Designing a minibinder against a CheW-like domain

The target, a CheW-like domain-containing protein from Alphaproteobacteria: MAGQELVATSTAELDVIGGADLSEFVTFNIAGQLFGIPVLIVQDILVPENIASVPLAPPEVRGSINLRGRIVTVVDVRVRLGLERREVHAAIPHADHDADNEGDEGMSHDAVEAVKRKMRQHMMGVTVEHQNELYTLLVDSVGDVISINKQSYEGNPSTLDPLWREFASGVYRLEGSLMVVLDVERLLEFKSRIF

The starting binder, a helical minibinder of 82 residues: QNRRRYFRLYARRARAQFAKQFIKALAEELEEVIERGRGTEEDREILKELKEIEDVEDDEEAYEKFEDLFDKIIERMEREHQ

The two are predicted to dock like this:
């Protein structure tokens, strides 16, 4: 009976070593691209409400929120990435909605505008800590929290959208998609402006 | 160590809250569009689907249905551009 325990111990140790190669990410989407940031720097995931404007704030700052008694800066990630209000895209035909009759089966102009308005009003937030301060990053949606093998990490591919390359630390390939690791330090460098 | 499990649960709840808030807000505006006599049949179909999702009790199921409907809405909006 004695040899059983020695072999089992060795096998269990190998399984534990395999698990230690994982990295954990909170995932989210911005403009159709999947991003991730390390769970370790995330402090909260929320639906931001009542974002107060901040006078003299840089363009990347949407405003501030009160998060459990703390004032937290809200960062408009689309603006920071240079996307600037590219909502569901400039491809949405607004000027073509000529509310005239005659065989128009699509969505009404008013309905399209309502969707656009709700998209601007309803975003999700990922709150991170950077240099002992809290920032809530506005994103289009929050995905799953995932664990990925560290060895699957790659540098930015040449097919990565140039708009995001400056803010991407690298990528992970997932089934059928690409997750860009967001460089939070680079993303928040704009804060050197006085406000 | 247990931060992943906390944020996994918290993300699911936040996504469900987001979907419920979005669905309710959009449905209210579509009802108003239809009441003013400017709604199309597609507007009414979308409103019906939104209300069906509001009745779904399971948060994960509701979010999945919301994602599917939202994709359809975006496709309809883009189709008018073509």
């Amino acid at each position: 009976m004695a040899g059983q325990e020695l072999v089992a111990t060795s096998t269990a140790e190998l399984d534990v070593i395999g698990g230690a190669d994982l990295s954990e990410f909170v995932t989210f989407n911005i403009a159709g691209q999947l991003f991730g940031i390390p769970v370790l720097i995330v402090q909260d995931i929320l639906v931001p409400e009542n974002i107060a404007s901040v006078p003299l704030a840089p363009p990347e700052v949407r405003g501030s929120i009160n998060l459990r008694g703390r004032i937290v800066t809200v960062v408009d990630v689309r603006v920071r990435l240079g996307l600037e209000r590219r909502e569901v895209h400039a491809a949405i035909p607004h000027a073509d909605h000529d509310a005239d009759n005659e065989g128009d089966e699509g969505m009404s102009h008013d309905a399209v505008e309502a969707v656009k308005r709700k998209m601007r009003q309803h975003m999700m937030g990922v709150t991170v800590e950077h240099q002992n301060e809290l920032y809530t990053l506005l994103v289009d949606s929050v995905g799953d929290v995932i664990s990925i093998n560290k060895q699957s990490y790659e540098g930015n591919p040449s097919t990565l959208d140039p708009l995001w390359r400056e803010f991407a630390s690298g990528v992970y390939r997932l089934e059928g998609s690409l997750m860009v690791v967001l460089d939070v330090e680079r993303l928040l460098e704009f804060k050197s402006r006085i406000f | 160590q247990n931060r992943r499990r906390y944020f996994r649960l918290y993300a699911r709840r936040a996504r469900a809250q987001f979907a419920k808030q979005f669905i309710k807000a959009l449905a209210e505006e579509l009802e108003e569009v239809i009441e003013r006599g400017r709604g199309t049949e597609e507007d009414r179909e979308i409103l019906k689907e939104l209300k069906e999702i509001e009745d779904v009790e399971d948060d994960e199921e509701a979010y999945e249905k919301f994602e599917d409907l939202f994709d359809k809405i975006i496709e309809r909006m883009e189709r008018e551009h073509q």

The site has two parts. One is built from strands and adjoining loops, around target residues V39 to E49 and V142 to S147, and it receives the early turns of the binder's first helix. The other runs from the target loop at M107 through a helix bearing A111, V115, K118 and M119, and on to M124. It meets the rest of that first helix, along with the binder's second and third.

All structures here are computed, and every effect on binding is judged from those models, not measured. Each candidate is made from the current lead, initially the starting binder, and compared with it.

For T40N/E75R, the prediction is tighter binding. Binder N40, in a loop, does what threonine did, hydrogen bonding to the backbone of target G106 and resting against S108. Position 75, in the third helix, has no steady contact before or after. Elsewhere, binder R38 reaches target D110, while binder I73 and M77 let go of M107. These contacts do not clearly explain the gain, but both edits are carried forward in the new lead.

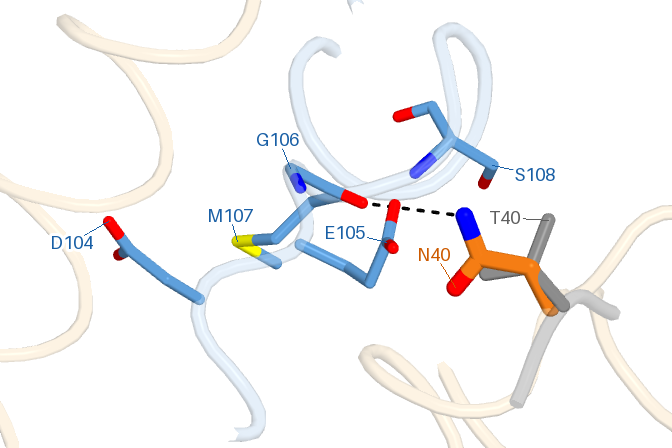
T40N beside target G106 and S108, with the old side chain gray, the new one orange and target residues blue. These views use one predicted model apiece and draw its polar contacts as dashes; the text follows the consensus of the predictions, so the two can differ.

R8K/Q82R, compared with the current lead, produces equivalent predicted binding. In the first helix, lysine keeps arginine's packing on target V145 and its hydrogen bond to that backbone, as one long, positive side chain often can for another. The binder's terminal residue 82 has no steady partner in either form. The lead stands.

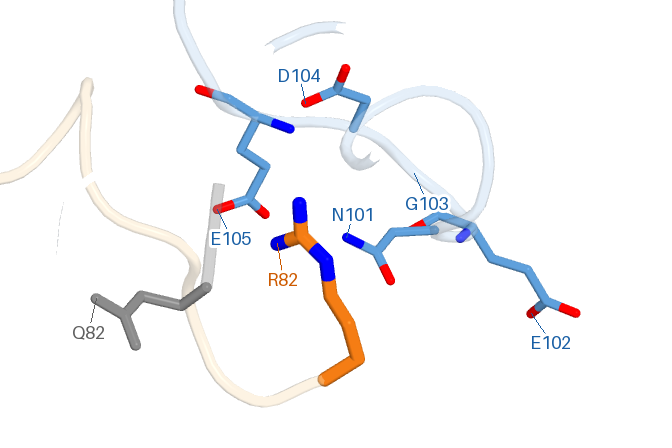
Q82R and target N101 to E105, with the old binder laid onto the new pose.

In this model, R15V/Q17R appears to leave the binder far worse at binding, with no reliable placement on the target. In the lead's first helix, R15 lies against target M124 and V142, hydrogen bonds to the G143 backbone and forms a salt bridge with D144. Binder Q17 touches target V47 and hydrogen bonds to E49. Short, nonpolar valine plausibly cannot stand in for arginine, though Q17R may also contribute. Neither edit is kept.

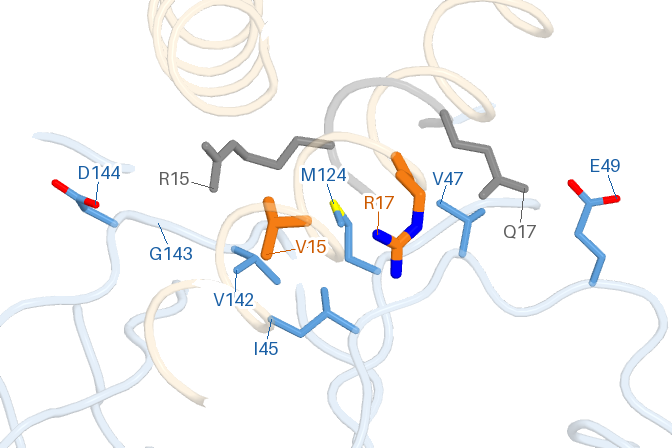
R15V/Q17R among target V47, E49, M124, G143 and D144.

According to the prediction, E80S/H81A binds about as well as the current lead, which stays. Near the end of the third helix, binder residue 80 trades packing on target M107 for a hydrogen bond to its backbone, and residue 81 moves from target I92 to A95. This edge of the interface seems to accept small side chains.

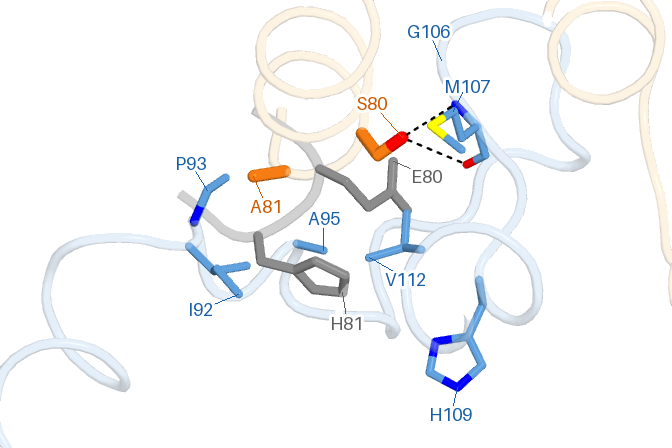
E80S/H81A near target I92, A95 and M107.

With R3P/R76N, predicted binding is much looser, and the pair is dropped. Binder R3 hydrogen bonds to the backbone of target V42, whereas proline makes no steady contact. Binder residue 76 touches M107 either way. Binder F7 also loses target D44, and L26 loses K118. Proline has no side-chain donor and may disturb the start of the helix, making it the likelier cause.

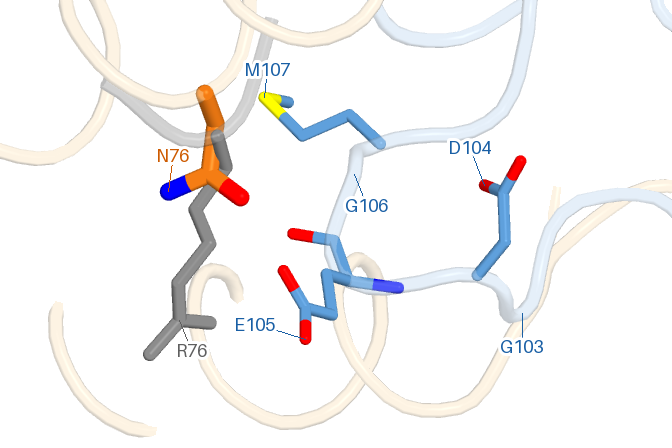
R76N beside target G103 to M107.

R15N/M77Y, set against the current lead, produces far weaker predicted binding and no trustworthy pose. Asparagine has neither the reach nor the charge that binder R15 offers target G143 and D144. In the third helix, binder M77 fits against target V112, V115 and K116, where a rigid tyrosine ring may be awkward. Either edit could be responsible, and both are discarded.

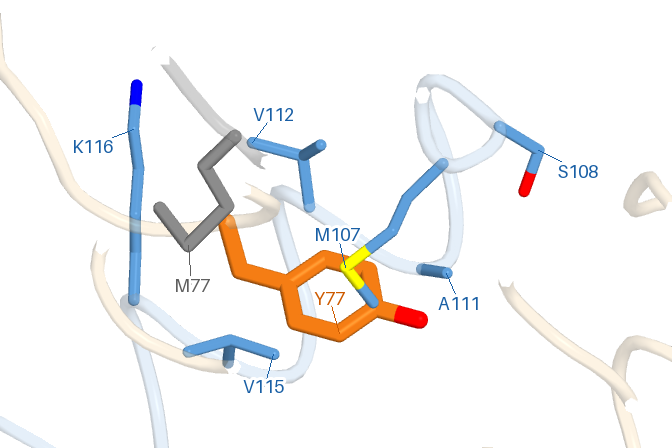
M77Y near target V112, V115 and K116, with the variant laid onto the earlier design's pose.

In this model, R4K/H81F appears to leave binding no better or worse. Binder K4 preserves arginine's contact with target E24 and its hydrogen bond to S147, and adds packing on V145 and I146. Binder F81 gives up histidine's contact with target I92. A conservative swap and a peripheral loss seem to matter little, so the lead is unchanged.

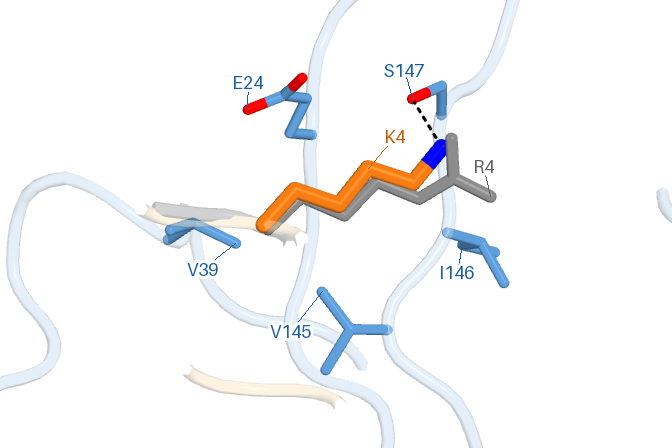
R4K with target E24, V145, I146 and S147.

The prediction has Y10L/L30F binding better than the current lead. Both positions lie in the first helix. Residue 10 only grazes target D44 and I45, whether tyrosine or leucine. Binder L30 touches target A111, but phenylalanine spreads across M107, A111 and V115. Binder I73 also regains M107, and F7 exchanges target D44 for V145. Fuller coverage of a hydrophobic patch is the natural explanation, although L30F is not tested alone. This candidate becomes the lead.

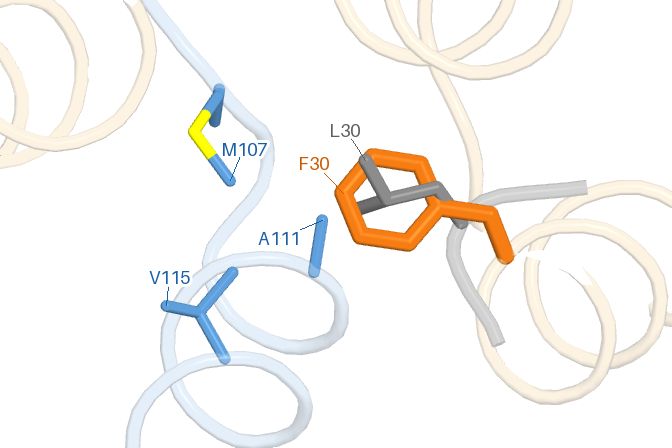
L30F against target M107, A111 and V115.

For F18L/V33A, the model indicates much looser binding. Midway along the first helix, binder F18 lies across target H122, M123 and M124. Leucine keeps H122 but swaps the methionines for V47, while binder residue 33 moves from target D110 to M107. The whole binder shifts, and its L26 and E29 lose their packing on K118. The smaller side chains may no longer hold the helix in register. The lead is retained.

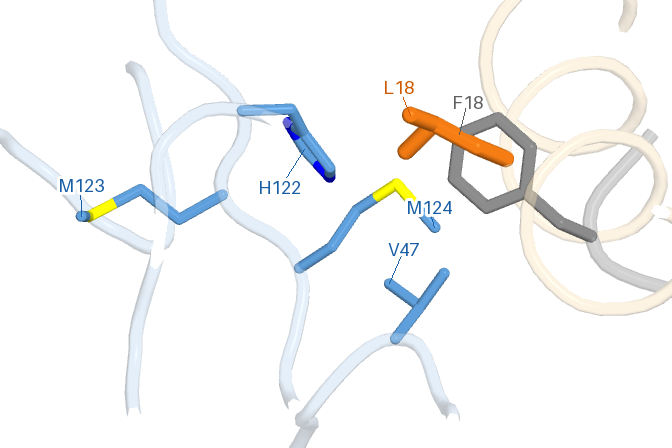
F18L near target V47, H122, M123 and M124.

R15Q/E42K produces predicted binding equivalent to that of the current lead, which remains in place. Binder Q15 gives up arginine's contacts with target M124 and G143 but hydrogen bonds to the V142 backbone. In the second helix, K42 keeps target G106 and loses M107. Position 15 evidently need not be charged here. Glutamine may succeed in reaching the strand where the shorter valine and asparagine fall short, although their accompanying edits cloud that comparison.

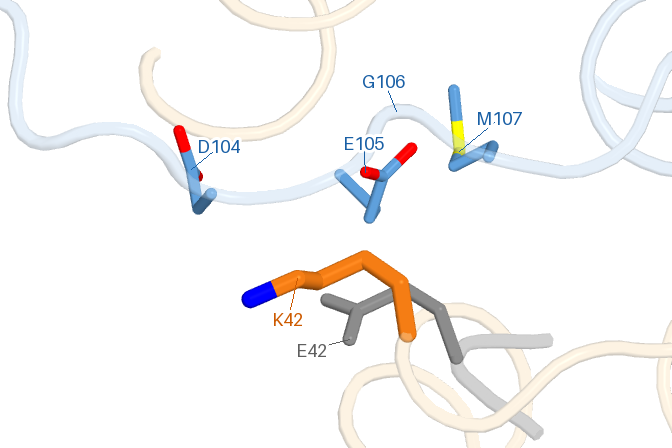
E42K beside target D104 to M107.

In this model, R76N/R79I appears to make no real difference, and it is not adopted. Binder N76 still touches target M107. Isoleucine at 79 forfeits arginine's hydrogen bond to the target D104 backbone and its contact with E105, which suggests that these outlying interactions are dispensable. Tolerance of R76N here also strengthens the case against proline in R3P/R76N.

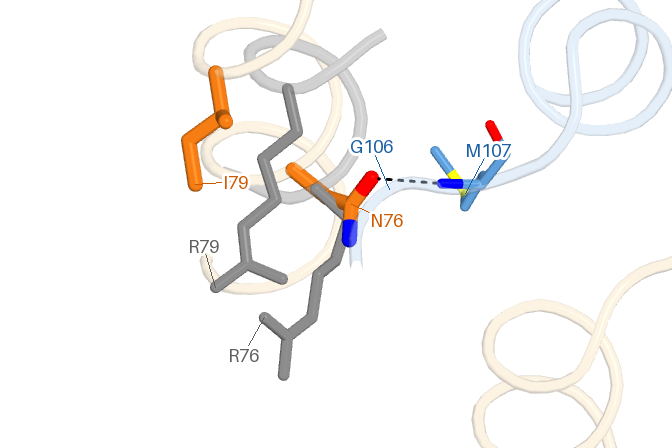
R79I/R76N near target G106 and M107, with the old binder laid onto the new pose.

According to the prediction, R38H/I73E binds far worse than the current lead. In the binder's loop, the R38 salt bridge to target D110 becomes a histidine hydrogen bond. In the third helix, I73 packs against target M107 and V115, but glutamate keeps only M107, from which binder E42 and R76 also withdraw. Weakening a charge pair and putting a carboxylate on a greasy patch could both be costly. The pair is rejected.

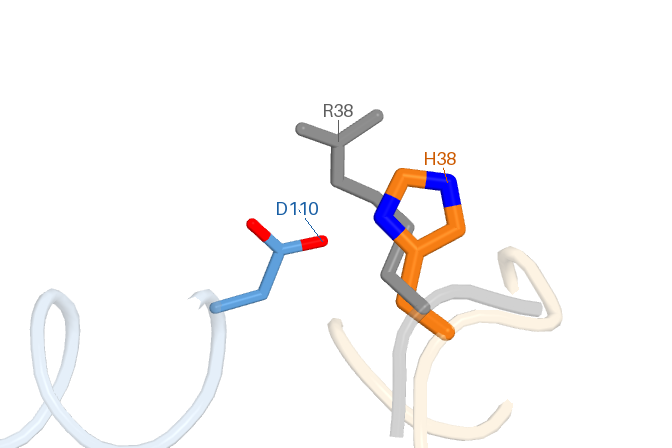
R38H beside target D110.

With R4K/E42Q, predicted binding matches the current lead, so nothing is carried forward. Binder K4 again lies along target E24, V145 and I146 and hydrogen bonds to S147. Binder Q42, like lysine before it, keeps G106 and loses M107. Acidic, basic and neutral residues all seem acceptable at 42.

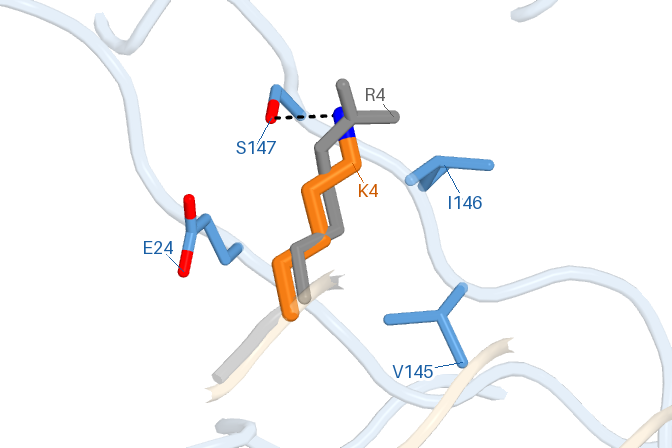
R4K among target E24 and V145 to S147.

F18P/I73T, compared with the current lead, produces much weaker predicted binding, and the model finds no dependable pose. Proline removes the binder's ring from target H122 to M124 and probably kinks the first helix. Threonine offers target M107 and V115 a smaller, more polar surface than isoleucine does. The effects cannot be separated, and neither edit is kept.

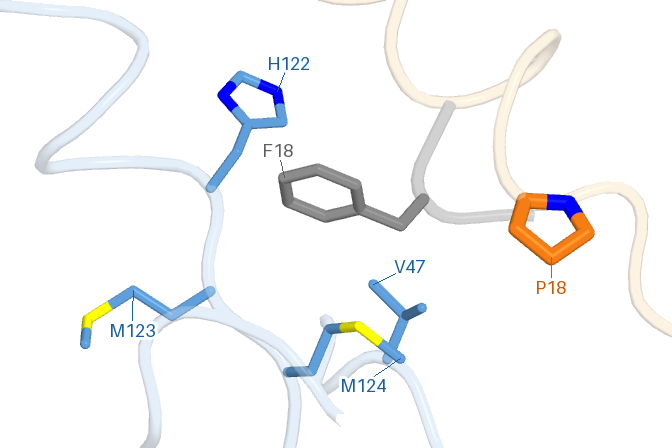
F18P near target H122 to M124, with the variant laid onto the earlier design's pose.

In this model, A25H/E78F appears to leave the binder markedly worse at binding. Binder A25 sits against target K118, which the larger histidine only brushes. Binder F78 finds target A90 and I92 where glutamate had no steady partner. Meanwhile binder L26 loses K118, Q17 loses its hydrogen bond to E49, and F7 leaves V145. Either histidine crowding or the new ring's pull could unsettle the first helix. The lead stays.

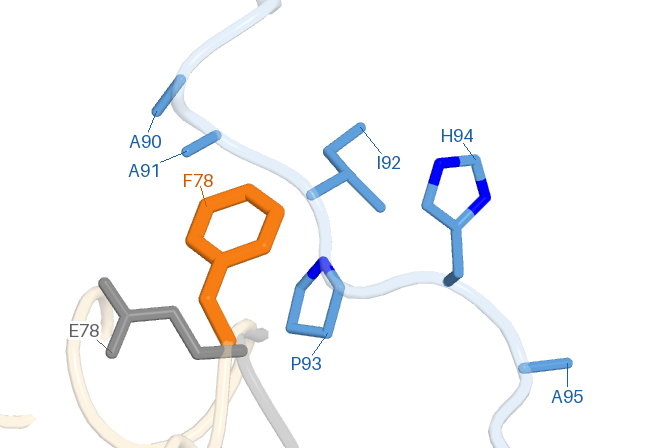
E78F near target A90 to A95.

The prediction has F18L/F30Y binding much worse than the current lead, and it is set aside. Binder L18 touches target V47, H122 and M124 but misses M123. Y30 leaves the M107, A111 and V115 patch and merely skims S108 and V112, perhaps because its hydroxyl is unwelcome there. The binder shifts, and its F22, A25 and L26 all lose K118. Both F18L candidates change pose, which implicates that edit without isolating it.

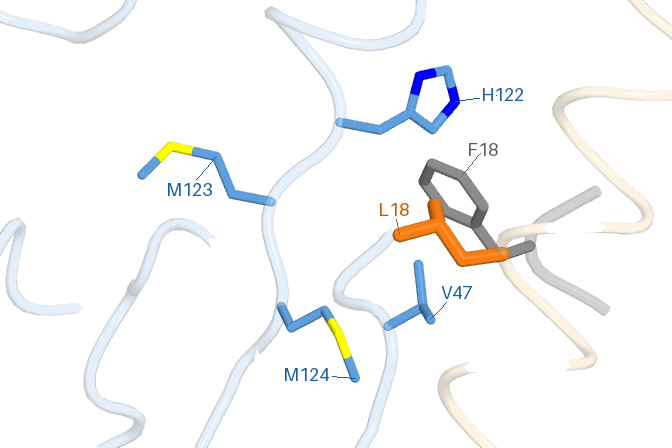
F18L with target V47 and H122 to M124.

For F22L/L26K, predicted binding is far looser, with no credible pose. In the lead's first helix, F22 packs on target K118, M119 and H122, and L26 on V115 and K118. Leucine shrinks the first of these surfaces, while lysine brings a positive charge next to K118 and a nonpolar valine. Either could undermine the interface, and both are dropped.

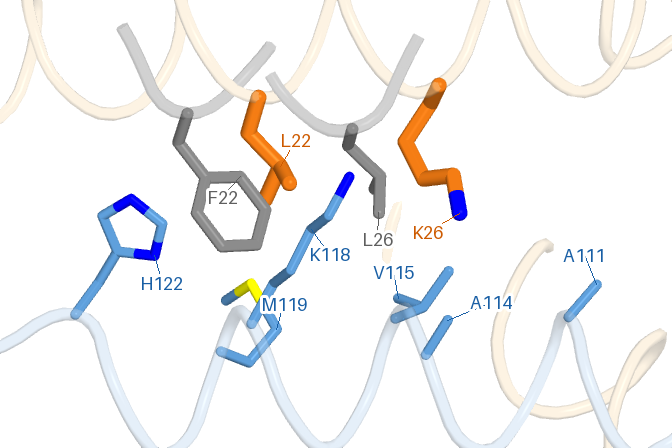
F22L/L26K facing target V115, K118, M119 and H122.

The best design overall carries Y10L/L30F/T40N/E75R and is predicted to bind better than the start, with a confidently modelled interface: QNRRRYFRLLARRARAQFAKQFIKALAEEFEEVIERGRGNEEDREILKELKEIEDVEDDEEAYEKFEDLFDKIIRRMEREHQ

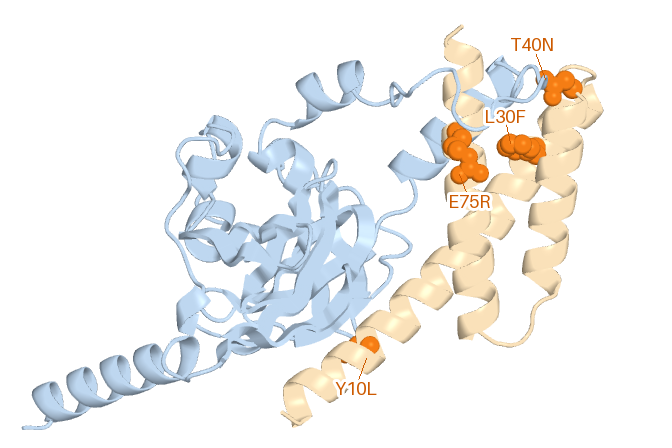
The final complex, with the target pale blue, the binder pale orange and side chains that differ from the start as orange spheres.

Because the edits come in pairs, the preferences at single positions are inferences. The predictions favor a continuous hydrophobic face on the binder: F18 on target H122 to M124, F22 and L26 around K118, and F30, I73 and M77 over the patch centred on V115, with a small alanine at 25. Binder F7 covers the strand region throughout and is never edited.

Around that face, they favor long polar side chains: arginine at binder 3, arginine or lysine at 4 and 8, arginine or glutamine at 15, glutamine at 17 facing target E49, and arginine at 38 facing D110. Binder positions 42, 76 and 79 to 82 appear permissive. The predictions argue against proline in the first helix, smaller residues at 18 or 22, extra bulk at 25 or 77, and charged or hydroxyl-bearing side chains on the hydrophobic face.